# Side-chain replacements in a minibinder for a *Phytophthora* gamma-glutamylcyclotransferase family protein

Target, a gamma-glutamylcyclotransferase family protein from *Phytophthora*: MDTYVFVYGTLKRGLINYERYLHPAELAGKAEFVGTGLTACAEFHLVLNPDRSVPCLYRAHTEGYQVPGEVYRVDADALAALDILEAVKDNYYVREEIPVNVVEGELKHQTVNCQAYIMPIREDLLKLERIPNYTALMHKTYRSRTETPNLEVLKCLYGEEVTDAVQSKLNEGMKFDGAWKAVVGA

Starting binder, the initial reference: GITEEEFLEIEKEFVEFIKQYNKEAAEMKKNGESEEAIEELYELYVEMYQEFIKADREILEQLKKQ

Here is the predicted structure of the unmutated complex.
Amino acid sequence: MDTYVFVYGTLKRGLINYERYLHPAELAGKAEFVGTGLTACAEFHLVLNPDRSVPCLYRAHTEGYQVPGEVYRVDADALAALDILEAVKDNYYVREEIPVNVVEGELKHQTVNCQAYIMPIREDLLKLERIPNYTALMHKTYRSRTETPNLEVLKCLYGEEVTDAVQSKLNEGMKFDGAWKAVVGA
Amino acid sequence: GITEEEFLEIEKEFVEFIKQYNKEAAEMKKNGESEEAIEELYELYVEMYQEFIKADREILEQLKKQ
Repeated sequence: MDTYVFVYGTLKRGLINYERYLHPAELAGKAEFVGTGLTACAEFHLVLNPDRSVPCLYRAHTEGYQVPGEVYRVDADALAALDILEAVKDNYYVREEIPVNVVEGELKHQTVNCQAYIMPIREDLLKLERIPNYTALMHKTYRSRTETPNLEVLKCLYGEEVTDAVQSKLNEGMKFDGAWKAVVGA
Repeated sequence: GITEEEFLEIEKEFVEFIKQYNKEAAEMKKNGESEEAIEELYELYVEMYQEFIKADREILEQLKKQ
């Protein structure tokens, strides 16, 4: 594991995309929670798109602030999975390296260069509500674009044999959680 | 545990602190105040962030138990 990733939204521990993708990456030995942190510089806005309660991070021209989040250490497979997830989700994110001050965990008190998914600034983003953090309360109204996890993302983590077996059980009418548990969690 | 009302109050305090912190930090740098004074303000900012994040995690844990 040789890449740090900073997550500020639905990939944070206990939220939907952590449960769908980042936690499975941890269980596969491809990701590890390092700690909590905040962007080292006050150069971002975090905004909330109200349609599905989707958080977006962009570099602010003025009045930026430091944004809290979580730092993970990931291998190449997990990074590829996250790239697919962020591209499939919105098609607008760019992965950039940003400095993060780690405030809790193994690397506390250190500034770590992390990969983060950042939207290029756009007029529609400037109209959205700025939020200090993407909170659990905000996540209550989050609506995923998909009802089940994306197997192409999970394929990066568990390989084609596993995801083909899961797909076969889905084709037989099994619900995703049951199919996944039958193939991976037994 | 923390209530949603208590969390929302912590959130309001944090939002106000962010606004004041950014103003004060910029003013201190412009006025040439010492690096030590600026770092003390930053450390307070970090402490406020940590309290807010801790409160949010407690809410998340409560919501998951429902």

Nothing here is measured; all structures and outcomes are computational predictions.

## The target's Thr135–Lys140 stretch and Gly14 loop

Within the binder, p.Asp56Asn greatly decreases predicted affinity. Asp56, on the second helix, packs against target Thr135 and hydrogen-bonds to the Ala136 backbone. The mutant cannot be placed reliably on the target. Asparagine is similar in size but neutral, suggesting that the carboxylate matters.

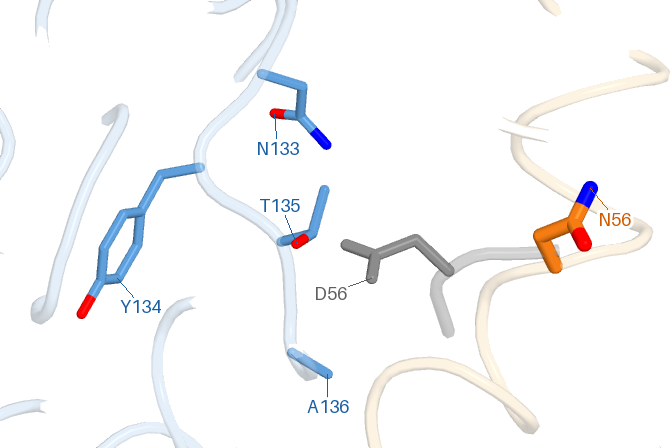
The p.Asp56Asn mutant overlaid on the reference pose near target Thr135 and Ala136, with the old side chain gray, the new one orange and target residues blue. The close-ups each come from a single predicted structure, whose polar contacts are dashed; the text goes by what most predictions agree on, which may be fewer bonds.

Under p.Leu8Phe + p.Leu63Phe, predicted binding is far worse. First-helix position 8 still touches target Leu137, while Phe63 adds Leu137 to its existing partners, Ala136 and Lys140. The contacts do not explain the loss, and either ring could be responsible.

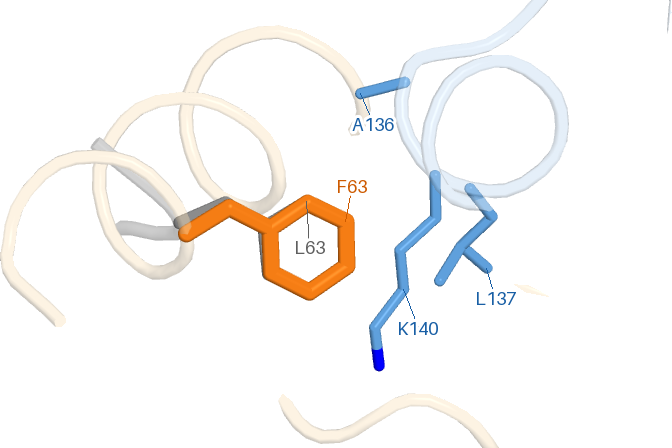
p.Leu63Phe beside target Ala136, Leu137 and Lys140.

Bottom line on p.Phe7Tyr + p.Asp56Ala: much poorer predicted binding. Phe7 lies against target Thr135 and Leu137, but the mutant has no dependable pose. Removing the Asp56 carboxylate may be enough to explain this, so the cost of tyrosine's hydroxyl remains unknown.

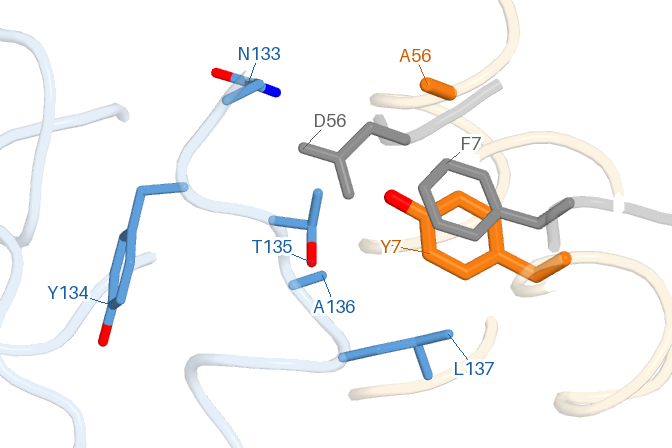
p.Phe7Tyr + p.Asp56Ala overlaid on the reference pose near target Thr135, Ala136 and Leu137.

The p.Leu63Asp replacement leaves predicted affinity essentially unaltered, and the reference stays. Packing against target Ala136 and Lys140 gives way to a salt bridge with Lys140, and binder Ile59 loses touch with target Leu137. The charge pair may offset the lost packing.

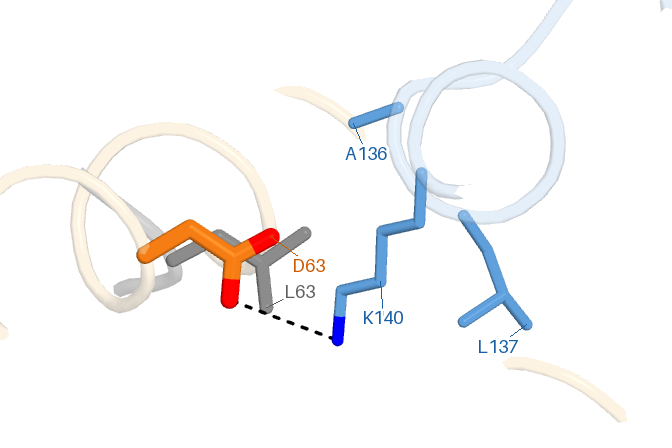
p.Leu63Asp with target Ala136, Leu137 and Lys140.

Under p.Asp56Glu, modelled binding is worse. Glutamate keeps the hydrogen bond to the target's Ala136 backbone but stops packing on Thr135. Binder Glu11 and Asn22 gain contacts, while Tyr49, Ile59 and Leu63 lose some. The longer side chain seems to shift the fit, so reach probably matters alongside charge.

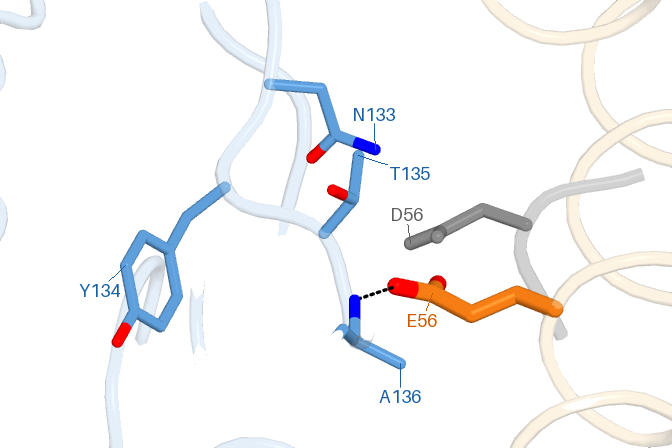
p.Asp56Glu near target Thr135 and Ala136.

Bottom line on p.Leu60Ala: far poorer computed binding. Leu60 nestles against target Gly14, Leu15 and Ala136, whereas alanine only grazes Ala136. A methyl group is probably too small to fill this space.

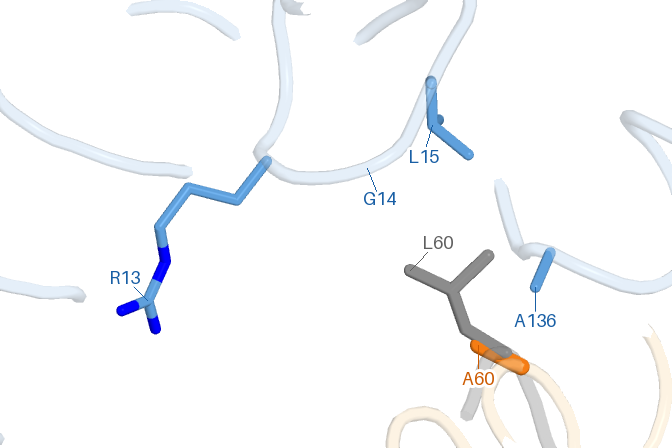
p.Leu60Ala facing target Gly14, Leu15 and Ala136.

## The target's Leu38 strand and surrounding loops

Within the binder, p.Tyr49Phe makes no appreciable difference to predicted affinity and is not kept. The second-helix ring retains target Leu38 and Pro68 and adds Gly37 and Val103. Binder Arg57 trades its salt bridge with target Glu104 for packing on Arg13. The hydroxyl appears dispensable.

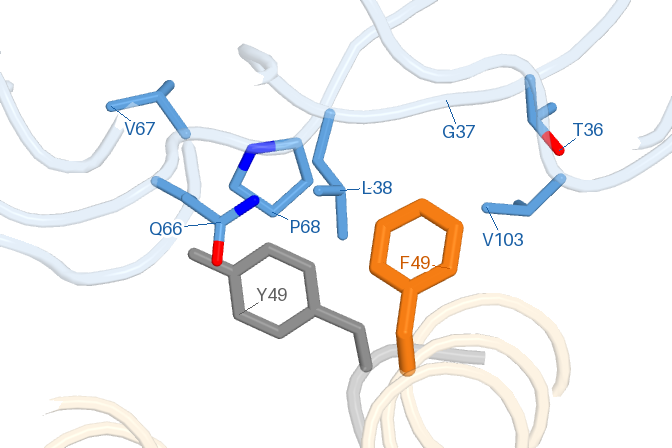
p.Tyr49Phe among target Gly37, Leu38, Pro68 and Val103.

Under p.Asn22Gln + p.Tyr45Leu, predicted binding is about the same, so neither is adopted. First-helix position 22 only brushes the target with either amide. Leu45 keeps the tyrosine's contact with target Leu38 but loses Gln66, and the binder's Arg57 again releases target Glu104. An aliphatic side chain may suffice against Leu38.

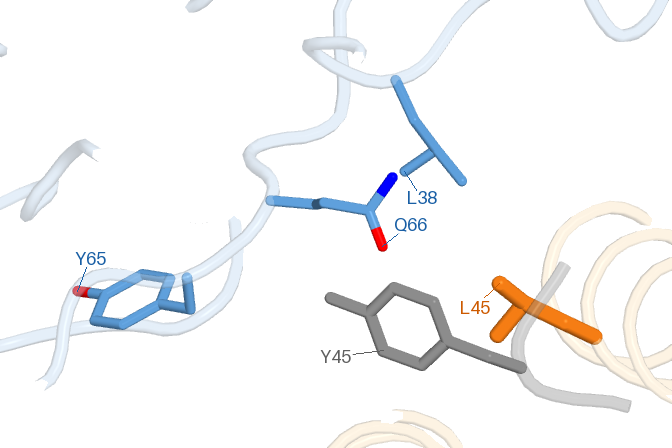
p.Tyr45Leu beside target Leu38, Tyr65 and Gln66.

Bottom line on p.Leu60Phe: much poorer predicted binding. The ring meets the same target residues as leucine: Gly14, Leu15 and Ala136. However, binder Lys64 loses its packing on Gly14 and its salt bridge to Glu19, while Arg57 swaps target Glu104 for the Arg13 backbone. Together with the alanine mutant, this suggests a space closely matched to leucine.

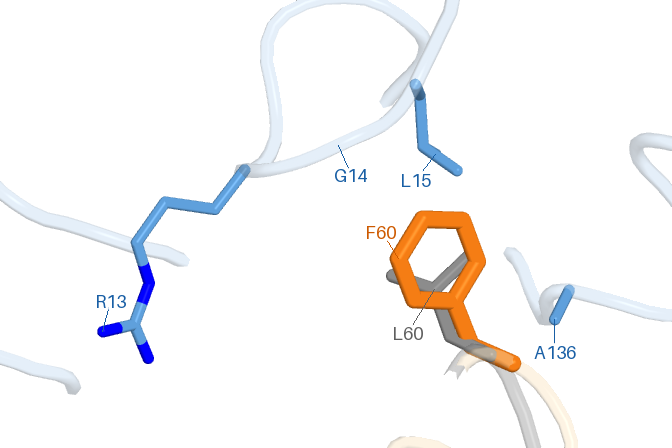
p.Leu60Phe against target Gly14, Leu15 and Ala136.

Within the binder, p.Ile18His increases predicted affinity, and this mutant becomes the reference. Ile18, on the first helix, has no persistent target contact, whereas histidine packs against target Tyr65 and Pro132. Flat rings often sit well against tyrosine and proline, which may explain the gain. Binder Tyr21 also hydrogen-bonds to target Gln66, Tyr42 reaches Leu38, and Arg57 leaves Glu104 and bonds to the Arg13 backbone.

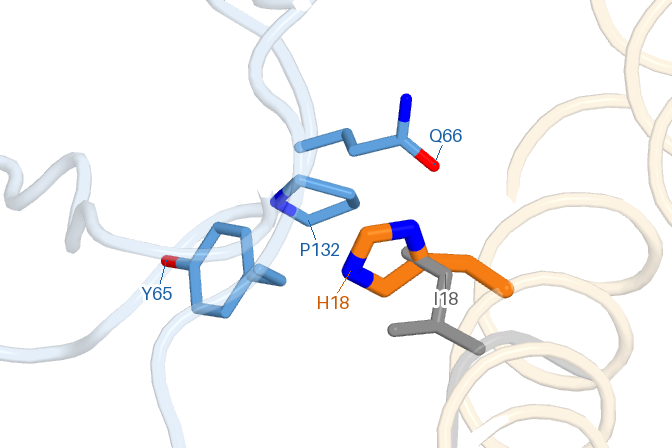
p.Ile18His with target Tyr65, Gln66 and Pro132.

Under p.Phe14Ile + p.Arg57Asp, modelled binding is far worse. Binder Phe14 rests on target Pro132, a contact isoleucine does not sustain. Arg57 packs on target Arg13 despite their like charges, bonds to its backbone and pairs with Glu70. Aspartate exchanges all this for a salt bridge to Arg13. Either replacement could cause the loss, but the new charge pair does not rescue the mutant.

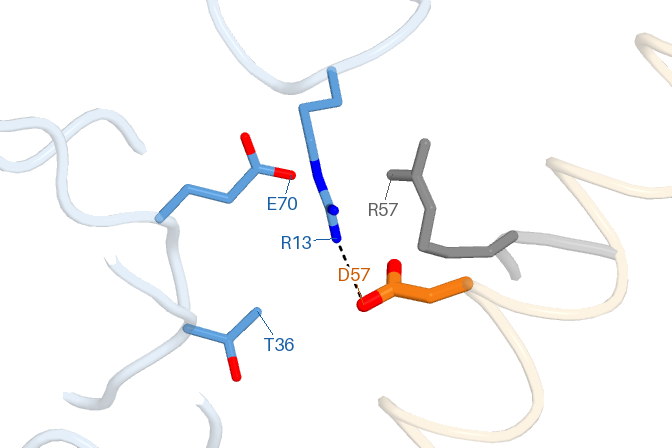
p.Arg57Asp near target Arg13, Thr36 and Glu70.

## Around target Glu104, Pro132 and Thr36

Bottom line on p.Gln50Leu + p.Ile59Leu: improved predicted binding, and both join His18 in the reference. On the second helix, Leu50 gives up glutamine's hydrogen bond to the target's Val103 backbone and packs on Glu104, presumably against its nonpolar stem. Position 59 touches target Leu137 as before. Binder Tyr21 and Arg57 lose their new hydrogen bonds. Neither replacement can be credited alone.

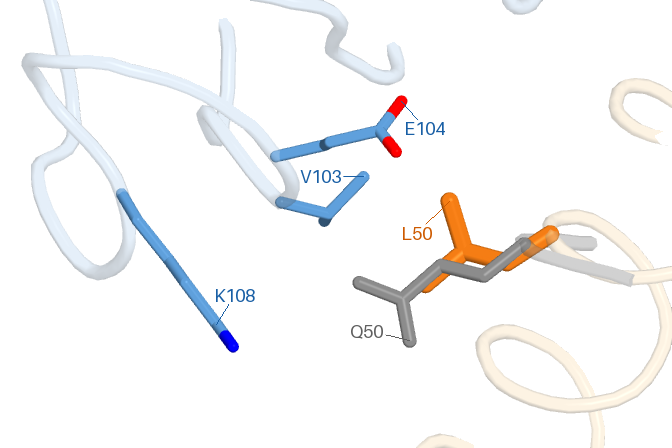
p.Gln50Leu beside target Val103 and Glu104.

The p.His18Arg + p.Leu59Ile pair barely alters predicted affinity, and the reference stands. Arg18 keeps target Tyr65 but loses Pro132, which binder Glu11 now touches. Ile59 contacts target Ala136 as well as Leu137, and binder Tyr49 gains packing and a backbone hydrogen bond at target Gly37. Both positions appear to have some latitude, although opposing effects could cancel.

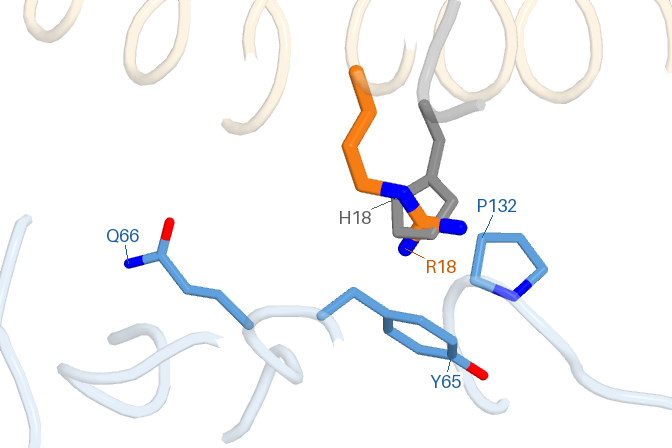
p.His18Arg near target Tyr65, Gln66 and Pro132.

Under p.Ile53Gln, predicted binding is better, and the mutant takes over as reference. Second-helix Ile53 only skims target Thr36 and Asn133, whereas glutamine hydrogen-bonds to Thr36. An amide plausibly suits these polar neighbors better than a hydrocarbon does. Binder Tyr42 also gains target Gln66, and Tyr49 exchanges Leu38 for Asn133.

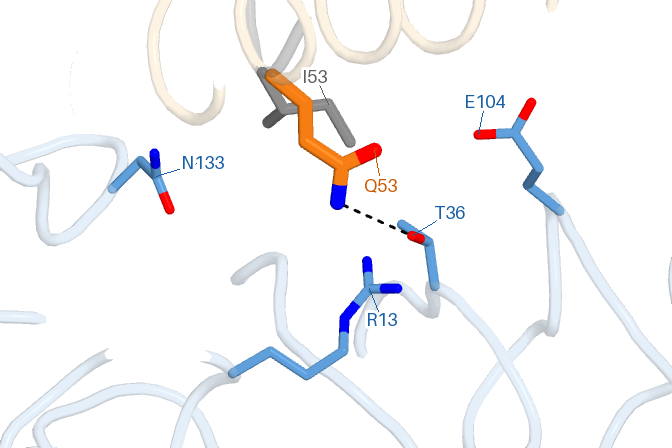
p.Ile53Gln with target Thr36 and Asn133.

Bottom line on p.Tyr49Asn: predicted binding is essentially unaffected, and tyrosine stays. The ring's packing on target Pro68 and Asn133 dwindles to faint contact with Leu38 and Pro68, so aromatic bulk seems optional. Binder Gln53 also loses its hydrogen bond to target Thr36, a caution against crediting that bond alone for the preceding gain.

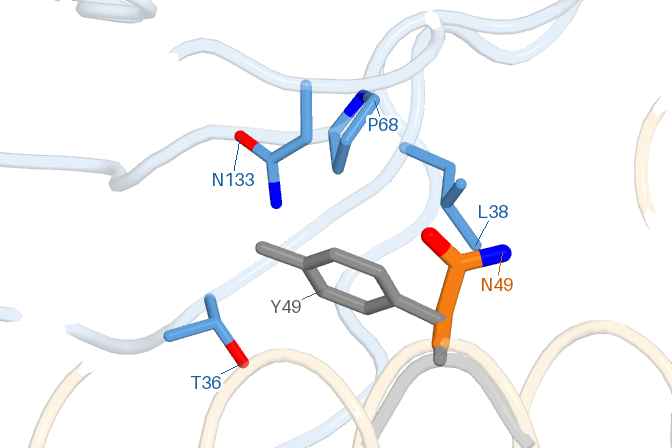
p.Tyr49Asn near target Leu38, Pro68 and Asn133.

## The whole interface

The best design carries p.Ile18His + p.Gln50Leu + p.Ile53Gln + p.Ile59Leu. It has a confidently modelled interface and is predicted to bind far better than the starting binder.

Final binder: GITEEEFLEIEKEFVEFHKQYNKEAAEMKKNGESEEAIEELYELYVEMYLEFQKADRELLEQLKKQ

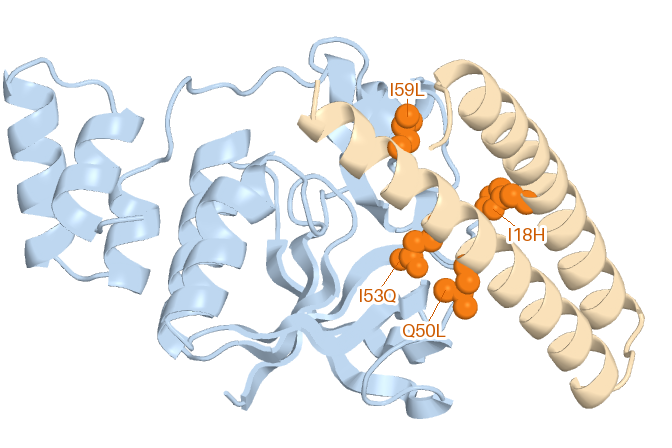
The final complex, with the target pale blue, the binder pale orange and side chains that differ from the start as orange spheres.

The predictions favor a binder with aspartate at 56, against the target's Thr135 and Ala136 backbone, and leucine at 60, against Gly14, Leu15 and Ala136. They argue against removing the charge or lengthening the side chain at 56, and against alanine or phenylalanine at 60.

They also favor histidine at binder position 18, reaching target Tyr65 and Pro132, and glutamine at 53, facing Thr36. Leucines at binder positions 50 and 59, packing by target Glu104 and Leu137 respectively, are favored as a pair.

Binder Phe7, Leu8, Phe14 and Arg57 are safest retained, although each is changed only in an unfavorable double mutant. Binder position 49 tolerates aromatic or small polar side chains, and 63 accepts leucine or an aspartate paired with target Lys140, but phenylalanines at both 8 and 63 are best avoided.